Client: The target is Immunity protein 51 of a polymorphic toxin system, from Pseudomonadota.

Target sequence: MKIIMHRGGHVVDIYAVYWVGGNTYFYGLHEGNGGLSAYKLGDGIDIIDSDLSGNFVYFNQGVFYKPLIEERLLDDLLEYDETAYKRFLEILKAEGRIDPDFC

Starting minibinder sequence: MTDRQRVERLIARIDRIGREELDPAERRLADQIAAFGREALAAVDAGDRERFDRLLRRINEAAAGLEDAPHQILFAVVLMGLRRLLERRLN

Predicted starting complex, target first:
Amino acid sequence: MKIIMHRGGHVVDIYAVYWVGGNTYFYGLHEGNGGLSAYKLGDGIDIIDSDLSGNFVYFNQGVFYKPLIEERLLDDLLEYDETAYKRFLEILKAEGRIDPDFC
Amino acid sequence: MTDRQRVERLIARIDRIGREELDPAERRLADQIAAFGREALAAVDAGDRERFDRLLRRINEAAAGLEDAPHQILFAVVLMGLRRLLERRLN
């Protein structure tokens, strides 16, 4: 799944879609200085690829990239843990989801 | 760190965000979420699914008043952690 930011036209790869209070939110990887961030549908972004095929699981109020849940990476990523971030990138590279040189 | 300790740490982060980042009206909602989260942990300890479900609905309603995207994923993670704990308790 991919979104595009109106400002700058940047594409963000999405690894979680979740719903709170009737709003749709995304958690995704931005190649620039942003890294992993959360985005709100209707707040200067558009969905350009709605495909969630592959290694995703339904969990409570959303659909999450399976390693975020099963390796418990999400908790540590929300704390900006650098080890968790490196592990997340390793998994994405091993699955061919990002460039092997992505850092 | 145990799953319970992770949930407790995330609830404590909601308290900190409320004190340090939110205006008084928003802080009141964050305080409610943290209080309901701690009560939900007590419902887990008691194995009380009905009380737990009511508390999670209260958390979700309060979170709807806080529309900042970074805080919303934190609430989703807390809800996930709480549900996992209850499922293990009632297993």

Consultant: The structures and binding effects here, however plausible, are computed predictions and not measurements.

Client: What do the binder mutations Q72R, A76Y and R88W do?

Consultant: Together they are predicted to destabilize the complex. All lie in helix 4, where Gln72 originally rests against the target's Val20 and Tyr25, and Ala76 against its Tyr18. The candidate cannot be placed reliably, so the cause is unclear. The starting design remains the baseline.

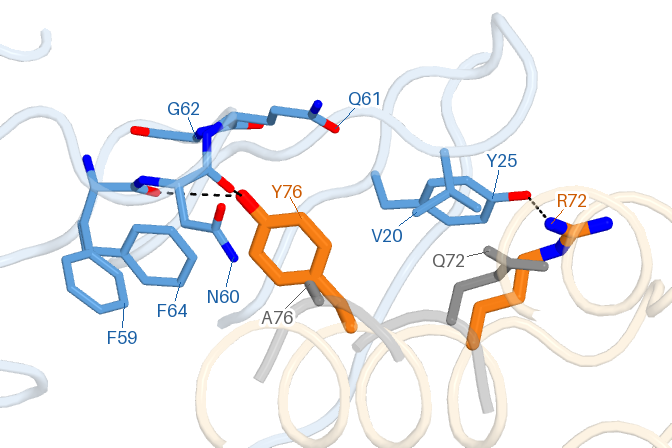
A76Y and Q72R near target Val20, Tyr25 and Asn60, with old side chains gray, new ones orange and target residues blue. Throughout, dashed lines are the polar contacts of just the one model drawn; the discussion ignores those that don't recur across predictions.

Client: How about A63N with E67P?

Consultant: This candidate is less likely to bind, by the model. Proline cannot keep the salt bridge from the binder's loop residue Glu67 to target Lys40. That may matter, but helix 3 also changes beside target Val20, and the new arrangement is uncertain.

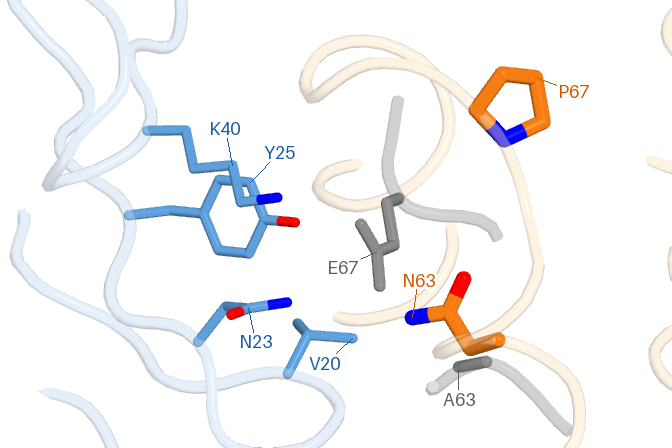
E67P and A63N with target Val20, Asn23, Tyr25 and Lys40.

Client: And R6Q, L10A and A63G?

Consultant: The prediction is a less stable complex. Arg6 in binder helix 1 pairs with target Asp75 and Asp76, and glutamine lacks its charge. Glycine might also loosen helix 3, though there is no dependable structure to check either idea against.

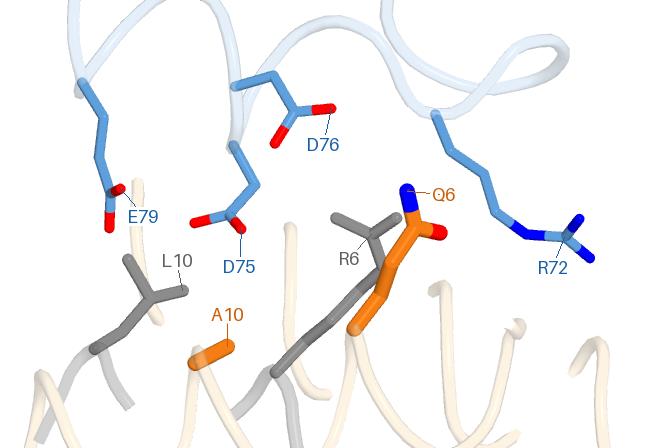
R6Q and L10A with target Arg72, Asp75, Asp76 and Glu79.

Client: What happens with I73L and E87I?

Consultant: They are predicted to stabilize the complex, and both enter the baseline. In helix 4, Leu73 loses a backbone hydrogen bond to target Tyr18 but still nestles among the target's Tyr18, Tyr27 and Leu78, and now reaches its Leu74. Leucine's shape may suit this hydrophobic patch better. Binder Ile87 makes no lasting contact here, but could also contribute.

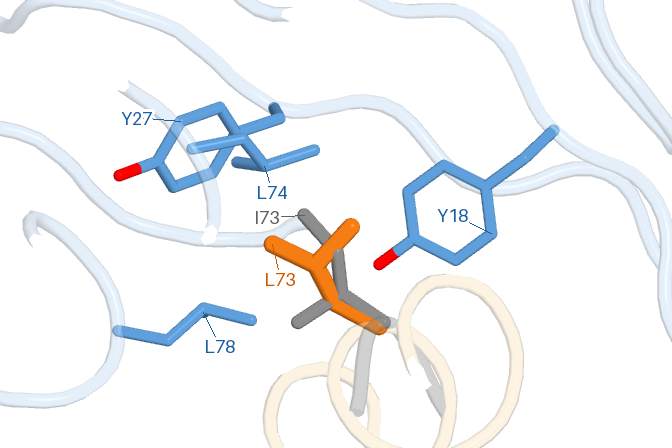
I73L with target Tyr18, Tyr27, Leu74 and Leu78.

Client: What about A76Y with L79E?

Consultant: Binding becomes more likely, by the model, and both carry forward. Where alanine hardly reaches the target, Tyr76 lies against its Tyr18, Val20, Asn60 and Phe64 and hydrogen-bonds to the backbone of its Asn60 and Gly62. Binder Glu79 only grazes the surface, so the ring filling spare room is the likelier explanation. The earlier setback with A76Y may reflect its companion mutations.

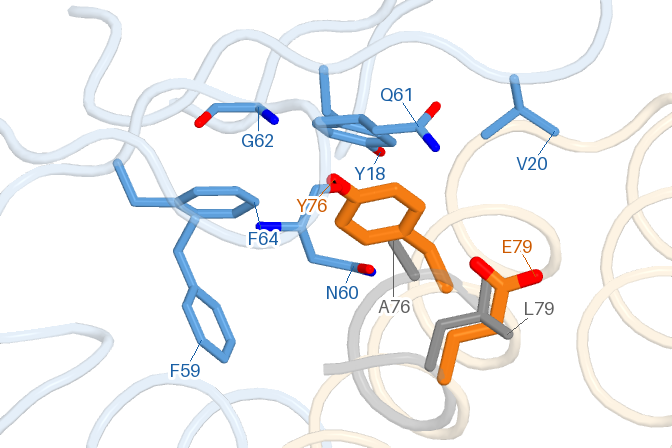
A76Y and L79E with target Tyr18, Val20, Asn60, Gly62 and Phe64.

Client: How do L10Q and M80V fare?

Consultant: They are predicted to destabilize the complex greatly. Binder Met80 sits against target Phe59, Asn60 and Phe64, while Leu10 is peripheral. Valine may be too short for that largely aromatic patch, though this candidate's placement is unresolved.

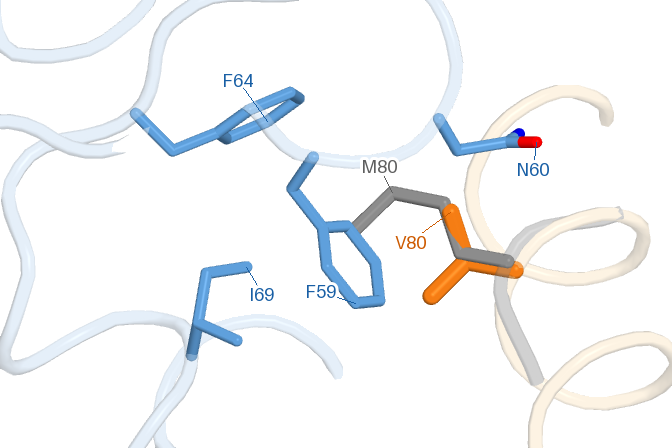
M80V with target Phe59, Asn60, Phe64 and Ile69.

Client: And L10Q with E79M and R88E?

Consultant: Predicted stability is essentially unchanged, so the baseline stays. Binder Glu88 removes a positive charge near target Arg72, but binder Arg13 loses its salt bridge to target Glu79, and these effects may cancel. The new Gln10 and Met79 only skim the target.

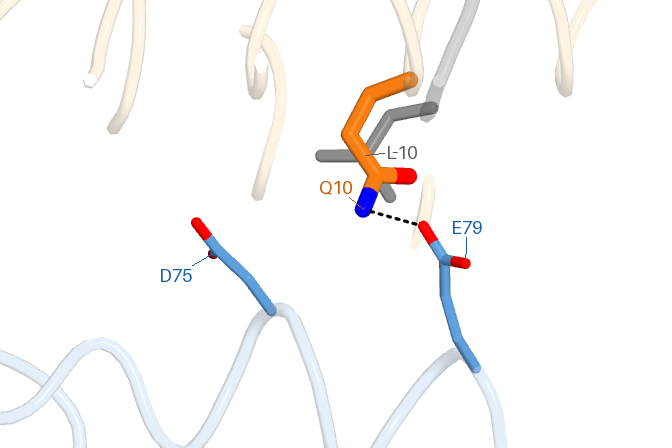
L10Q with target Asp75 and Glu79.

Client: What comes of Q72N with M80V?

Consultant: The model makes binding far less likely. Binder Asn72 keeps glutamine's partners and adds a hydrogen bond to target Tyr18. However, Val80 falls short of target Phe64, and binder Arg13 lets go of target Leu78 and Glu79. An extra hydrogen bond need not mean a better interface.

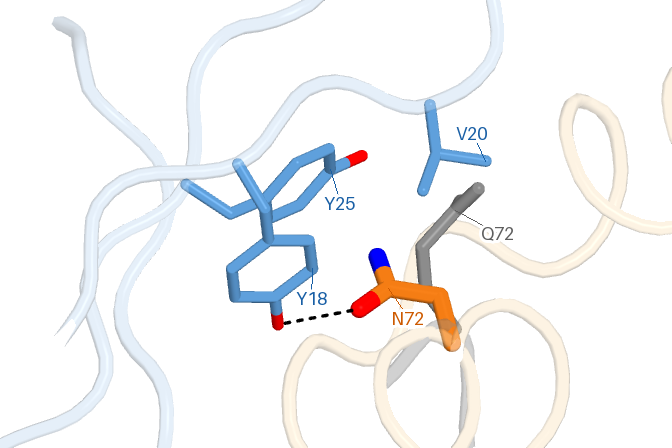
Q72N with target Tyr18, Val20 and Tyr25.

Client: What about R13N, Y76A and R83L?

Consultant: A large destabilization is predicted, with no trustworthy structure. The binder gives up Arg13's charge pairing with target Glu79, the Tyr76 ring, and Arg83's hydrogen bond to target Asn60. Any of these losses could matter.

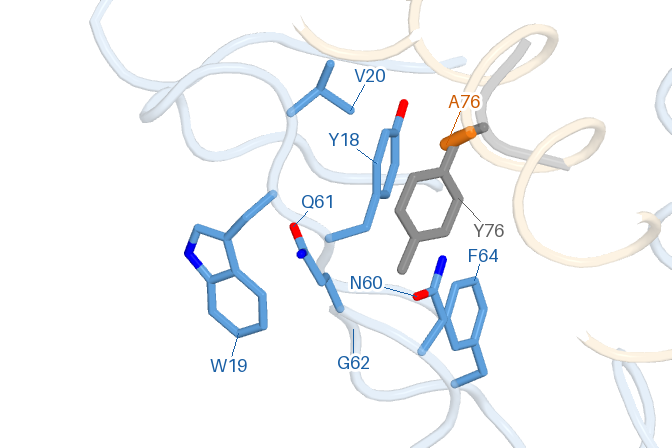
Y76A with target Tyr18, Val20, Asn60 and Phe64.

Client: And L73P, F75R and Y76A?

Consultant: This candidate is much less likely to bind, by the model. It docks differently, with Pro73 against target Met5, His30 and Tyr39, and Arg75 paired with target Asp43. Proline may distort helix 4, and losing the leucine and tyrosine probably weakens its hold on the original site.

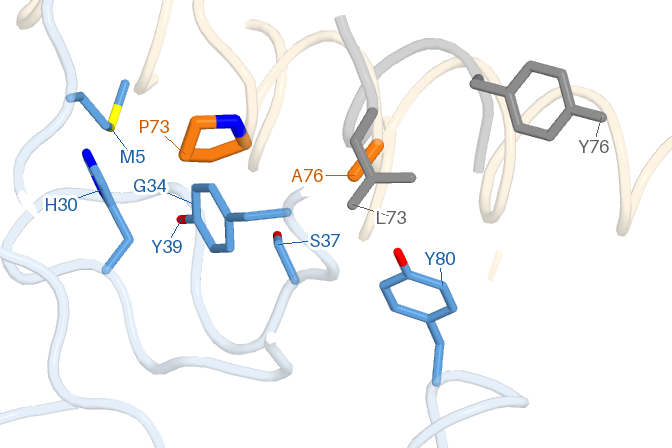
L73P and Y76A near target Met5, His30, Ser37 and Tyr39, with the old binder laid onto the new pose.

Client: What do A63W and E79M give?

Consultant: A much less stable complex, the model predicts. Trp63 in helix 3 gains contact with target Val20, but binder Ala69 leaves target Ala38 and Tyr39. Since Met79 also appears in the neutral candidate, the bulky tryptophan is the stronger suspect, perhaps nudging the binder out of position.

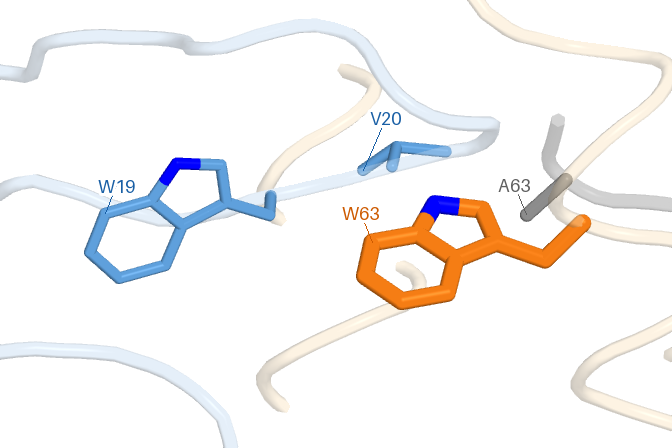
A63W with target Trp19 and Val20.

Client: How about R9K, A64L and E79T?

Consultant: These are predicted to stabilize the complex, giving a new baseline. Leu64 in helix 3 covers target Val20 and Gly21, which alanine only brushes, and Thr79 hydrogen-bonds to target Asn60. Those gains plausibly outweigh the salt bridge to target Asp76 that is lost with Lys9.

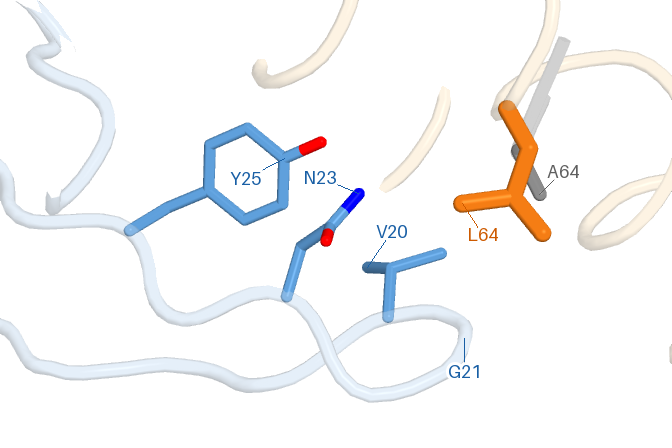
A64L with target Val20, Gly21, Asn23 and Tyr25.

Client: And K9R with L10Q?

Consultant: By the model, this candidate is more likely to bind, and both mutations are kept. The restored Arg9 forms salt bridges with target Asp75 and Asp76, which lysine does not, and Gln10 hydrogen-bonds to that same Asp75. Binder Arg6 and Arg13 also gain it as a partner. This polar network seems to suit the acidic patch, though neither mutation is tested alone.

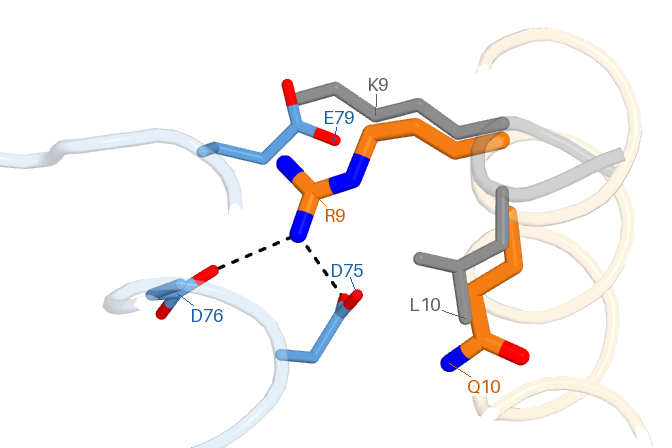
K9R and L10Q with target Asp75, Asp76 and Glu79.

Client: What is the effect of D53E and L64A?

Consultant: The pair is predicted to destabilize the complex. Binder Ala64 still meets target Val20 but loses the neighboring Gly21. Binder position 53 has no persistent target contact either way, so the smaller side chain at 64 is the more plausible cause.

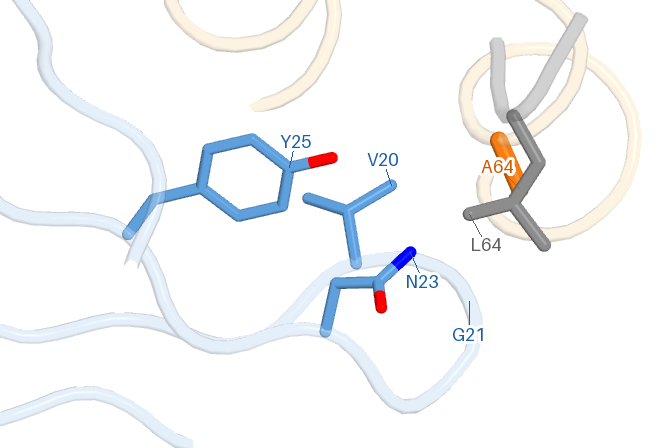
L64A with target Val20, Gly21, Asn23 and Tyr25.

Client: What about Q72N with T79M?

Consultant: Modelled binding becomes far less likely. Binder Asn72 hydrogen-bonds to target Tyr18 instead of Tyr25, and Met79 loses threonine's hydrogen bond to target Asn60. Binder Leu64 also slips off target Val20, suggesting that the disturbance spreads.

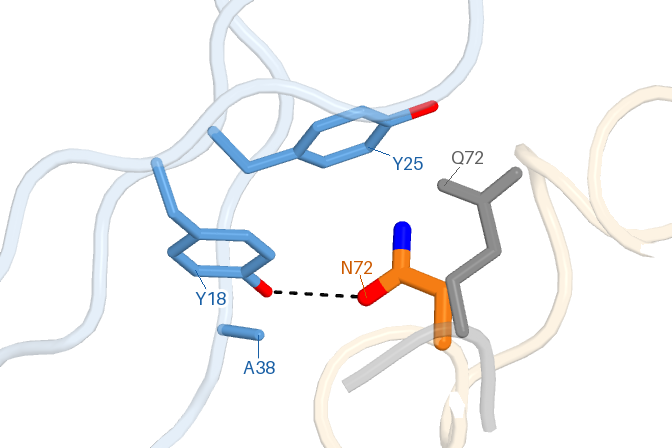
Q72N with target Tyr18, Tyr25 and Ala38.

Client: And T79M with M80V?

Consultant: They are expected to destabilize the complex severely. The hydrogen bond from binder Thr79 disappears again, and Val80 keeps target Phe59 and Asn60 but misses Phe64 and Ile69. Methionine's reach appears useful at 80, whereas at 79 it finds no steady partner.

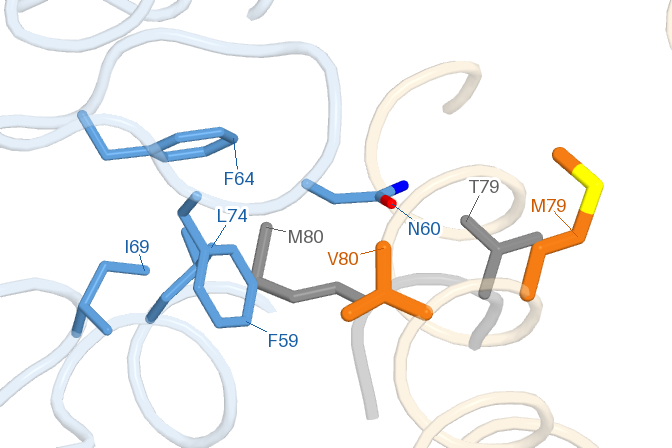
M80V and T79M with target Phe59, Asn60, Phe64 and Ile69.

Client: How do R6K, R13Y and R16M fare?

Consultant: The candidate is far less likely to bind, by the model. The baseline's Arg6, Arg13 and Arg16 form salt bridges across target Asp75, Asp76 and Glu79. Of their replacements, only lysine stays positive. Poorer charge matching is a reasonable guess, as the new geometry is uncertain.

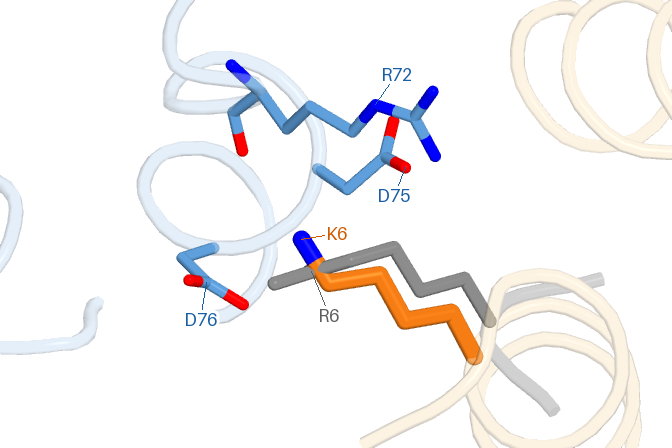
R6K with target Arg72, Asp75 and Asp76.

Client: What do Q72N and M80V do on the current baseline?

Consultant: Again they are predicted to destabilize the complex sharply, this time without a reliable placement. Shorter side chains may fit poorly where Gln72 meets target Tyr25 and Met80 meets target Phe64 and Ile69, but their effects cannot be separated.

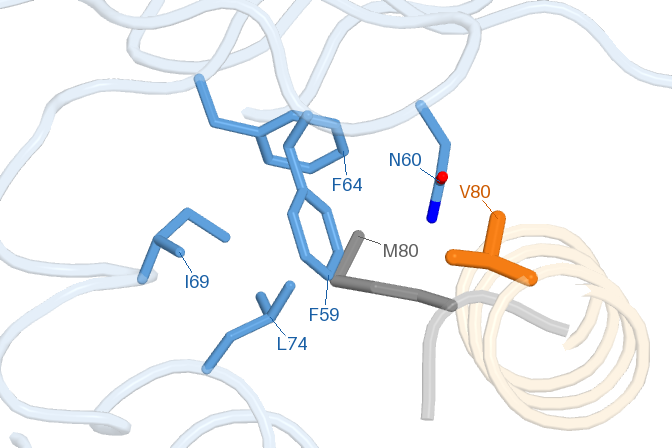
M80V with target Phe59, Asn60, Phe64, Ile69 and Leu74.

Client: And L64A with T79M?

Consultant: Predicted stability drops steeply. The binder loses Leu64's contact with target Gly21 and Thr79's hydrogen bond to target Asn60. Its Arg9 also parts from target Asp75 and Asp76, so these positions may help seat the whole binder.

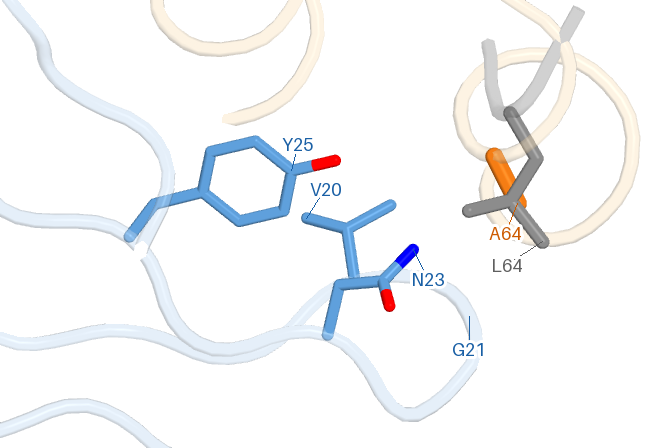
L64A beside target Val20, Gly21, Asn23 and Tyr25.

Client: Which design comes out best overall?

Consultant: The baseline reached with K9R and L10Q, which the model finds far more likely to bind than the start. Its net mutations are L10Q, A64L, I73L, A76Y, L79T and E87I.

Final sequence: MTDRQRVERQIARIDRIGREELDPAERRLADQIAAFGREALAAVDAGDRERFDRLLRRINEAALGLEDAPHQLLFYVVTMGLRRLLIRRLN

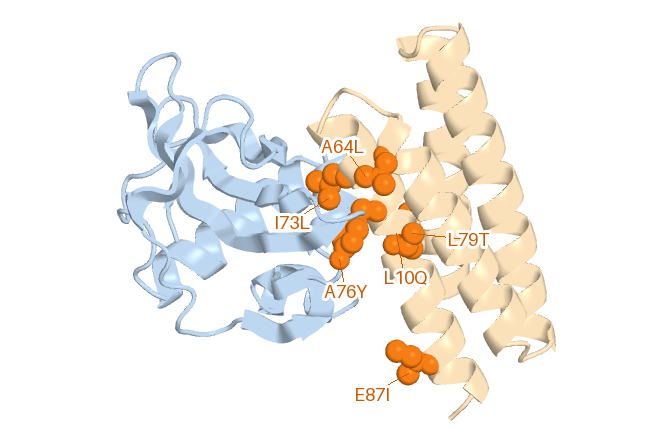
The whole final complex, with the target pale blue, the binder pale orange and side chains that differ from the start as orange spheres.

Client: So what does this target want from a binder?

Consultant: The predictions favor a hydrophobic core on binder helix 4: leucine at 73 against target Tyr18, Tyr27 and Leu78, valine at 77 against target Leu74 and Leu78, and a long methionine at 80 reaching target Phe64 and Ile69. Tyrosine at 76 supplies both a broad ring and a hydrogen bond to the target's backbone.

Around that core, they favor leucine at binder position 64 over target Val20 and Gly21, glutamine at 72 bonding to target Tyr25, and threonine at 79 and arginine at 83 bonding to target Asn60. On helix 1, arginines at 6, 9, 13 and 16, with glutamine at 10, complement the target's Asp75, Asp76 and Glu79.

They disfavor candidates that shorten binder residues 64, 72 or 80, strip charge from helix 1, replace Thr79 with methionine, or carry tryptophan at 63 or proline at 67 or 73. Because the mutations come in groups, each single-position preference remains an inference.